An antibody Fv against Rpo5

The target was Rpo5, a subunit of the DNA-directed RNA polymerase of Pyrobaculum aerophilum. Its binding site spanned helices, strands and loops, mixing charged and nonpolar surface.

Target sequence: MSRISLGVKEVTVIPREEAKELLKRMKLRPWQLPWIRASDPLAQKAGAKPGDVLKIVRESPTAGEAVVYRLVVPG

Starting heavy-chain and light-chain variable domains: VH: QVQLVESGGGVVQPGRSLRLSCAASGFTFDNYDMHWVRQAPGKGLEWVAVIFDLLPKQYYTDSVKGRFTISRDNSKNTLYLQMNTLRAEDTAVYYCARELRKKLKIYYYILDVWGKGTTVTVSS VL: DIQMTQSPSSLSASVGDRVTITCRASQSIGSYLNWYQQKPGKAPKLLIYAASRLESGVPSRFSGSGSGTDFTLTISSLQPEDFATYYCQQDRDYLLTFGGGTKVEIK

A model of the two together, with the target as the first chain:
Amino acid sequence: MSRISLGVKEVTVIPREEAKELLKRMKLRPWQLPWIRASDPLAQKAGAKPGDVLKIVRESPTAGEAVVYRLVVPG
Amino acid sequence: QVQLVESGGGVVQPGRSLRLSCAASGFTFDNYDMHWVRQAPGKGLEWVAVIFDLLPKQYYTDSVKGRFTISRDNSKNTLYLQMNTLRAEDTAVYYCARELRKKLKIYYYILDVWGKGTTVTVSS
Amino acid sequence: DIQMTQSPSSLSASVGDRVTITCRASQSIGSYLNWYQQKPGKAPKLLIYAASRLESGVPSRFSGSGSGTDFTLTISSLQPEDFATYYCQQDRDYLLTFGGGTKVEIK
């Protein structure tokens, strides 16, 4: 199993201020983000801990890049 | 200046309750995960609990689970520790601490600001 | 839980000595290891984070090394103001744990 999935260009923890701006723009509470476990290889590669928001940038045939955000949870 | 000030310590009998407060100033309290850390007389540091900005659940060291509750009031810039069913082994100086994220290649997490501590003594 | 074992529990040394303190984790923690200094009656103060990075304002005589399970704090030339207790702390997990501490006494 790859440590970073094929098609993933970048995985990073985003700064807390950036995460809050994102959630405000999306009109979401933090726990309404899709989750990722701290044990997931992507979360581990980024050094993410529970309470972080992880930014995942993937290649996209239609948009060039697709960005998804996930809340890091225990497990 | 960034500052944390604990209060609410005292001398109580076993089985009683106390509520500790930690007043924060000089920073945007809402943006930080916060911890309680205690130190028994003549002993080392022991982590007690964490409350997160972005997660809705709090976590505790095993010895205090079910007895202690960490909470925060962001409108008052205040962190709390409700300590119920106190035992002699809970006797300690209690510190509140702010977690700061340090970025190198990835993020590392430190307790960068500590309060002066408040003393809790549980004795019969 | 990740347990941190620190040694020695205490030591005595002279000004100018090289002092070495070790910390062992019960499982691999990568470089997620911090060192704190605590003087009597005071709150702890961060010295080193990420196993080896000096915090701003910390004298260069302090250094940290190690990764995985075994870590070392070194004071290259002990000064009178270094009389204190030193703690390692892992931040690999959100359930933080500290070592038992090393008290450094200056003769």

All structures and binding outcomes here were computed predictions, and none was measured. Residues are numbered sequentially along each chain, not by an antibody scheme.

In the starting model, heavy-chain D30, N31, D33 and D53 made polar contacts around target R16 and K20, while the second heavy-chain binding loop lay across target P30, W31, P50, G51 and L71. Each variant was built on and compared with the best design so far, called the reference.

For heavy-chain L54I + light-chain D93V, the model expected binding to fall sharply. The leucine had rested against target R16 and P30, whereas the aspartate only grazed target K49. The variant could not be placed reliably, leaving its contacts unknown. Isoleucine branches closer to the backbone and may have fitted poorly, but neither edit was tested alone.

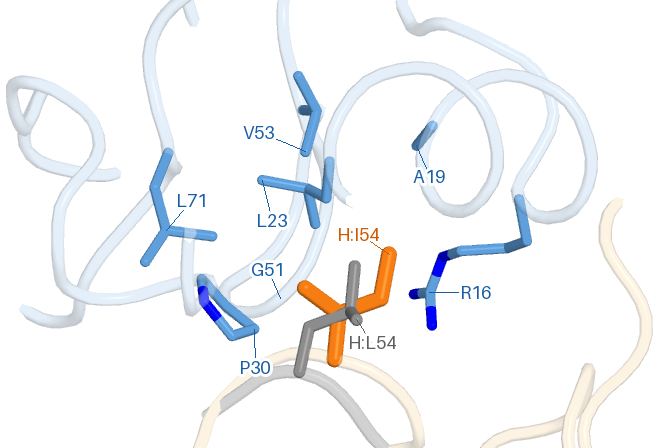
Heavy-chain L54I near target R16, L23 and P30, with the old side chain gray, the new one orange and target residues blue. In every panel, a dashed line is a polar contact in that particular model; only those that persist from model to model count as bonds in the text.

The predicted binding call for heavy-chain L100G + heavy-chain K103L + light-chain Y94F was a gain. Neither heavy-chain position touched the target steadily, before or after. The light-chain ring stayed against target P50 and P74, nonpolar neighbours that plausibly suited it better without its hydroxyl. All three edits entered the reference.

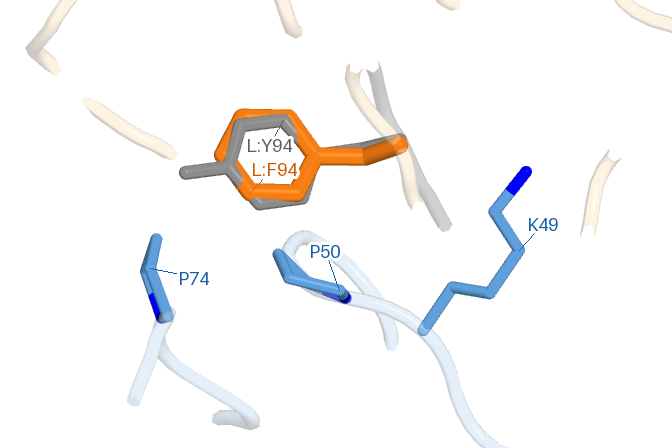
Light-chain Y94F beside target K49, P50 and P74.

The binder with heavy-chain D33W + R101Y + Y107M was predicted to bind far less avidly than the reference. The old side chains had supplied, respectively, a salt bridge to target R16, a salt bridge to target D52 and packing against target V13. No dependable pose emerged. Losing both bridges may have outweighed any relief of repulsion between heavy-chain R101 and target R16.

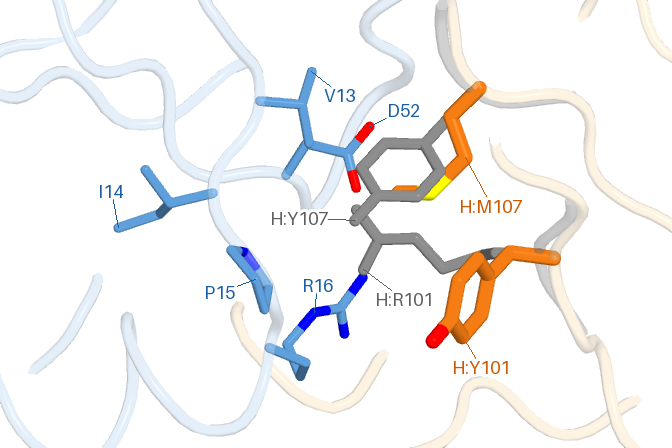
Heavy-chain Y107M and R101Y, overlaid on the earlier pose, near target V13, R16 and D52.

Against the reference, heavy-chain L54V + Y109W was predicted to make a much poorer binder. The leucine had touched target R16, K20 and P30, and the tyrosine had lain against target K49 and hydrogen-bonded to target D52. The new arrangement was uncertain. This second setback with a beta-branched residue suggested that leucine's shape mattered, although the bulky tryptophan could also have been responsible.

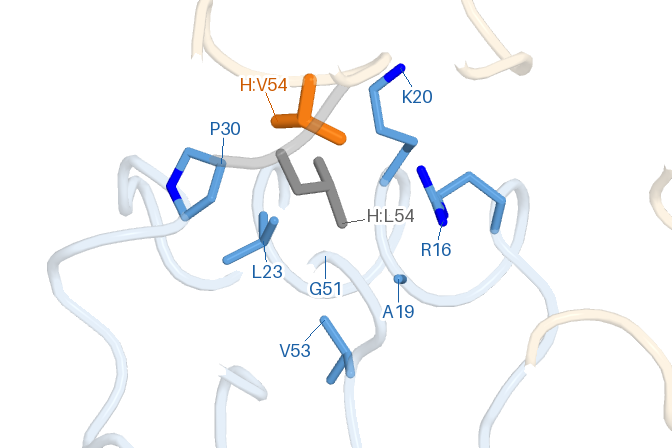
Heavy-chain L54V, overlaid on the earlier pose, near target R16, K20 and P30.

For heavy-chain F52Y, the predicted outcome was a large loss of affinity. The ring still met target P50, but nearby heavy-chain L55 lost its hold on target G51 and L71. The added hydroxyl apparently could not be accommodated without disturbing the loop's packing.

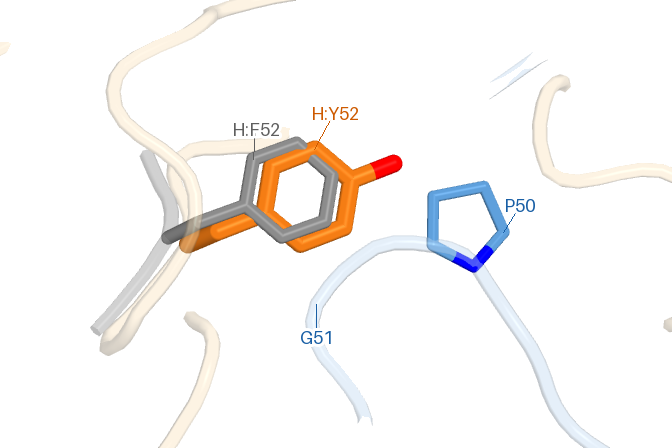
Heavy-chain F52Y beside target P50 and G51.

For heavy-chain L104G + light-chain D91N, the model expected binding to rise. The heavy-chain position made no lasting contact in either form, and the light-chain edit gave up a marginal touch on target K49. That lysine gained a salt bridge with heavy-chain D33 and packing with heavy-chain E99. Removing one acid may have freed it for better partners, though the glycine could also have relaxed its own loop. Both edits were carried forward.

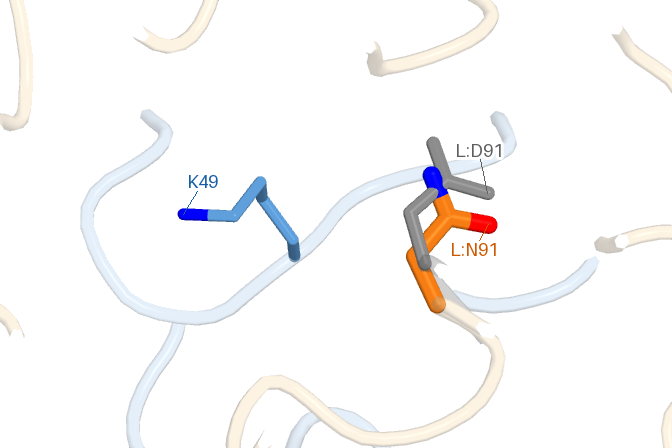
Light-chain D91N near target K49.

The computed binding call for heavy-chain D30Y + F52K + L55M was a loss. The tyrosine kept a backbone hydrogen bond to target K20 and added packing, the lysine gained a hydrogen bond to the backbone of target P50, and the methionine traded target L71 for V73. Other contacts appeared too, but heavy-chain N31 lost its hydrogen bond to target K20, and heavy-chain D33 and E99 released target K49. The new positive charge may have upset that network.

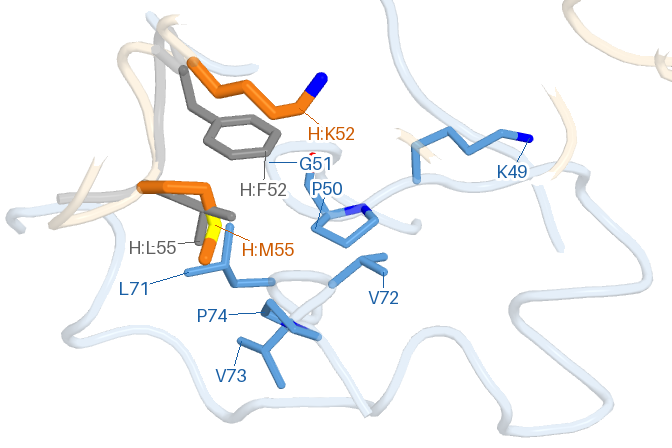
Heavy-chain L55M and F52K near target K49, P50, L71 and V73.

With heavy-chain I106G, the binder was expected to bind less avidly than the reference. Isoleucine had covered target A46 and G47, whereas glycine made no stable contact. A new hydrogen bond from heavy-chain Y107 to the backbone of target V13 seemingly did not repay the lost packing.

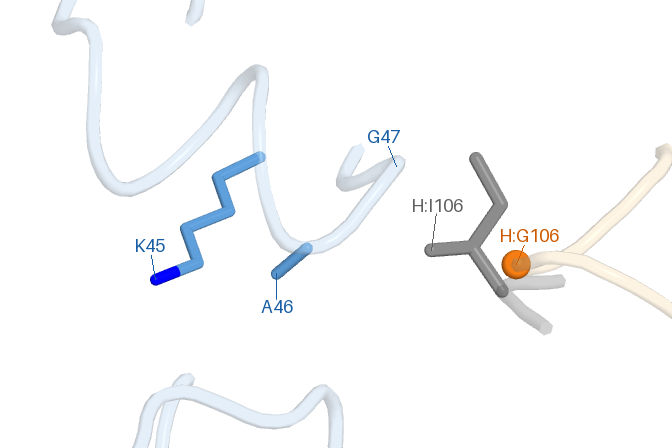
Heavy-chain I106G near target K45, A46 and G47.

Against the reference, heavy-chain Y109T was predicted to leave binding about unchanged. Threonine only brushed target K49 and lacked the tyrosine's hydrogen bond to target D52. Heavy-chain D53 meanwhile settled against target R16 and K20, perhaps compensating. The tyrosine appeared dispensable, but it stayed in the reference.

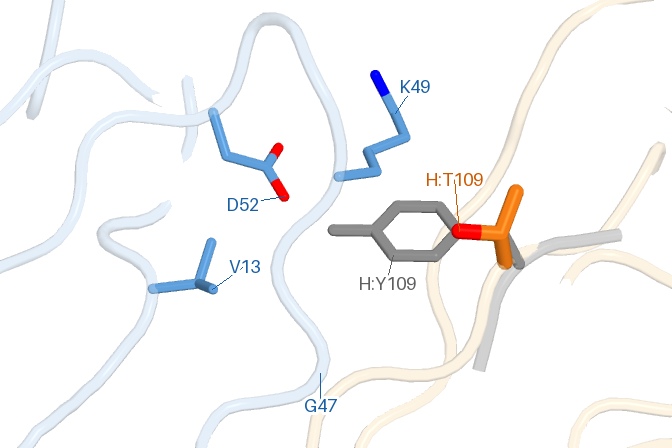
Heavy-chain Y109T near target K49 and D52.

For light-chain F94Y, the predicted outcome was a loss of affinity. Both rings lay against target P50 and P74, so the contacts alone did not explain the difference. This reversal did isolate an earlier edit, supporting a preference for the less polar ring beside the two prolines.

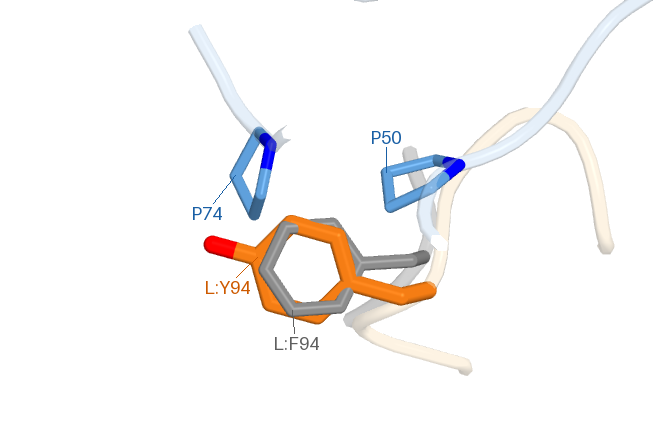
Light-chain F94Y beside target P50 and P74.

For heavy-chain F52Y, now made on the updated reference, the model expected binding to fall steeply. The ring kept target P50, and heavy-chain L55 again left target G51 and L71, this time touching target P74. The repetition strengthened the inference that the hydroxyl disrupted neighbouring packing.

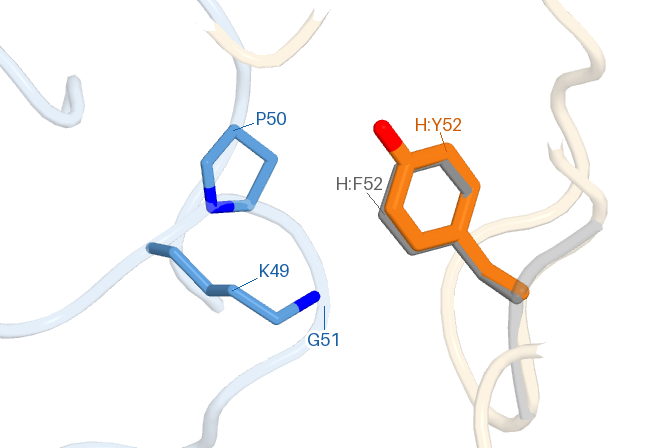
Heavy-chain F52Y near target K49, P50 and G51.

The modelled binding call for heavy-chain L55A + R101V was a large loss, with no trustworthy pose. The leucine had spanned target P50, G51 and L71, a reach that alanine lacks. The arginine had leaned on target R16 despite their like charges, so either edit could have removed useful packing.

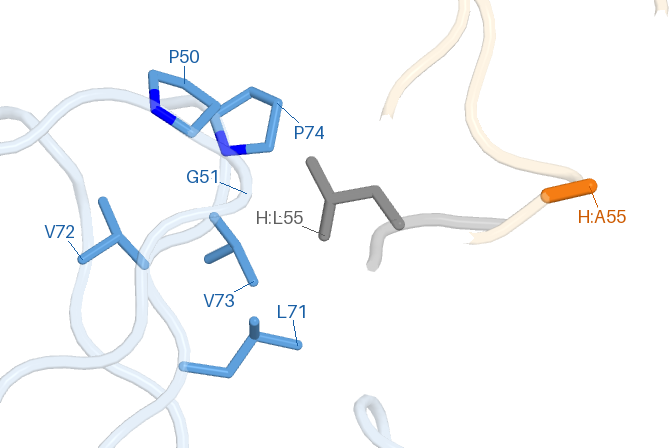
Heavy-chain L55A, overlaid on the earlier pose, near target P50, G51 and L71.

The binder with heavy-chain F52G + L55I + Y59W was predicted to bind much less avidly than the reference. The original residues had together covered target P50, G51, L71 and P74, and their replacements could not be positioned with confidence. Removing one ring, moving a branch and enlarging another ring probably spoiled the fit, in unknown shares.

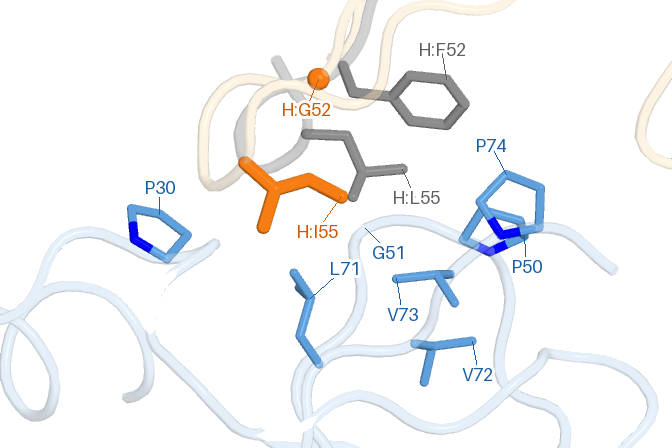
Heavy-chain L55I and F52G near target P50, G51, L71 and P74.

Against the reference, heavy-chain Y107A was predicted to make a better binder. Alanine still touched target V13, and its backbone formed a hydrogen bond with that of target A46. Heavy-chain L103 reached target P15, while heavy-chain I106 left target A46 and G47. The smaller side chain seemingly let the loop reseat itself, and the edit was kept.

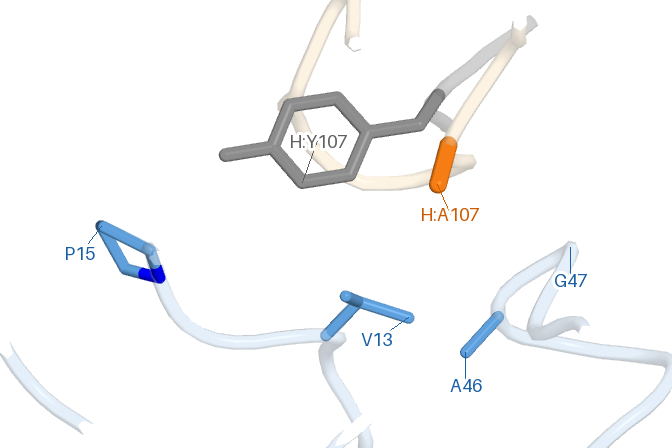
Heavy-chain Y107A near target V13, P15 and A46.

For heavy-chain D33W, the predicted outcome was a large loss of affinity. Tryptophan replaced the salt bridge to target R16 with packing against target R16 and G51. The pose shifted, and heavy-chain D53 also lost its bridge to that arginine. New packing elsewhere apparently could not replace the charge pairing.

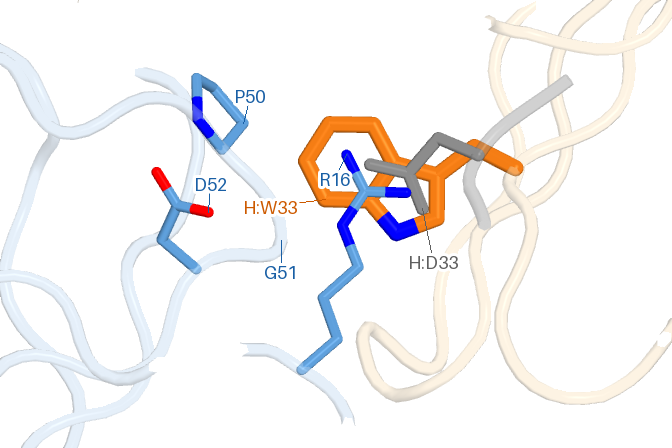
Heavy-chain D33W near target R16, P50 and G51.

The best design carried heavy-chain L100G + K103L + L104G + Y107A and light-chain D91N + Y94F. It had a confidently modelled interface and was predicted to bind far better than the start.

Final sequence: VH: QVQLVESGGGVVQPGRSLRLSCAASGFTFDNYDMHWVRQAPGKGLEWVAVIFDLLPKQYYTDSVKGRFTISRDNSKNTLYLQMNTLRAEDTAVYYCAREGRKLGKIAYYILDVWGKGTTVTVSS VL: DIQMTQSPSSLSASVGDRVTITCRASQSIGSYLNWYQQKPGKAPKLLIYAASRLESGVPSRFSGSGSGTDFTLTISSLQPEDFATYYCQQNRDFLLTFGGGTKVEIK

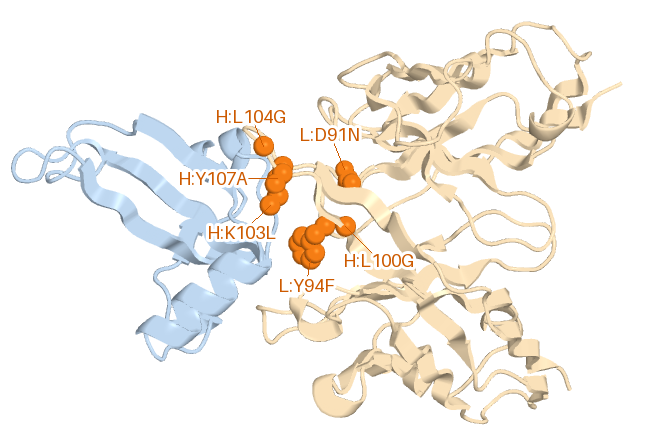
The final complex, with the target pale blue, the binder pale orange and side chains that differ from the start as orange spheres.

The predictions favored a binder that met Rpo5's basic residues with acids: heavy-chain D33 and D53 at target R16, the latter also at target K20, and heavy-chain E99 at target K49. Beside these they favored closely fitted nonpolar side chains, with heavy-chain F52 and light-chain F94 on target P50. Heavy-chain L54 and L55 appeared to belong to this core, although they were changed only alongside other edits. In the third heavy-chain loop, alanine was preferred to tyrosine at position 107, and position 109 tolerated threonine. The changes to avoid were a hydroxyl on either phenylalanine, a bulky aromatic in place of heavy-chain D33, and glycine at heavy-chain 106 while that side chain was supplying packing.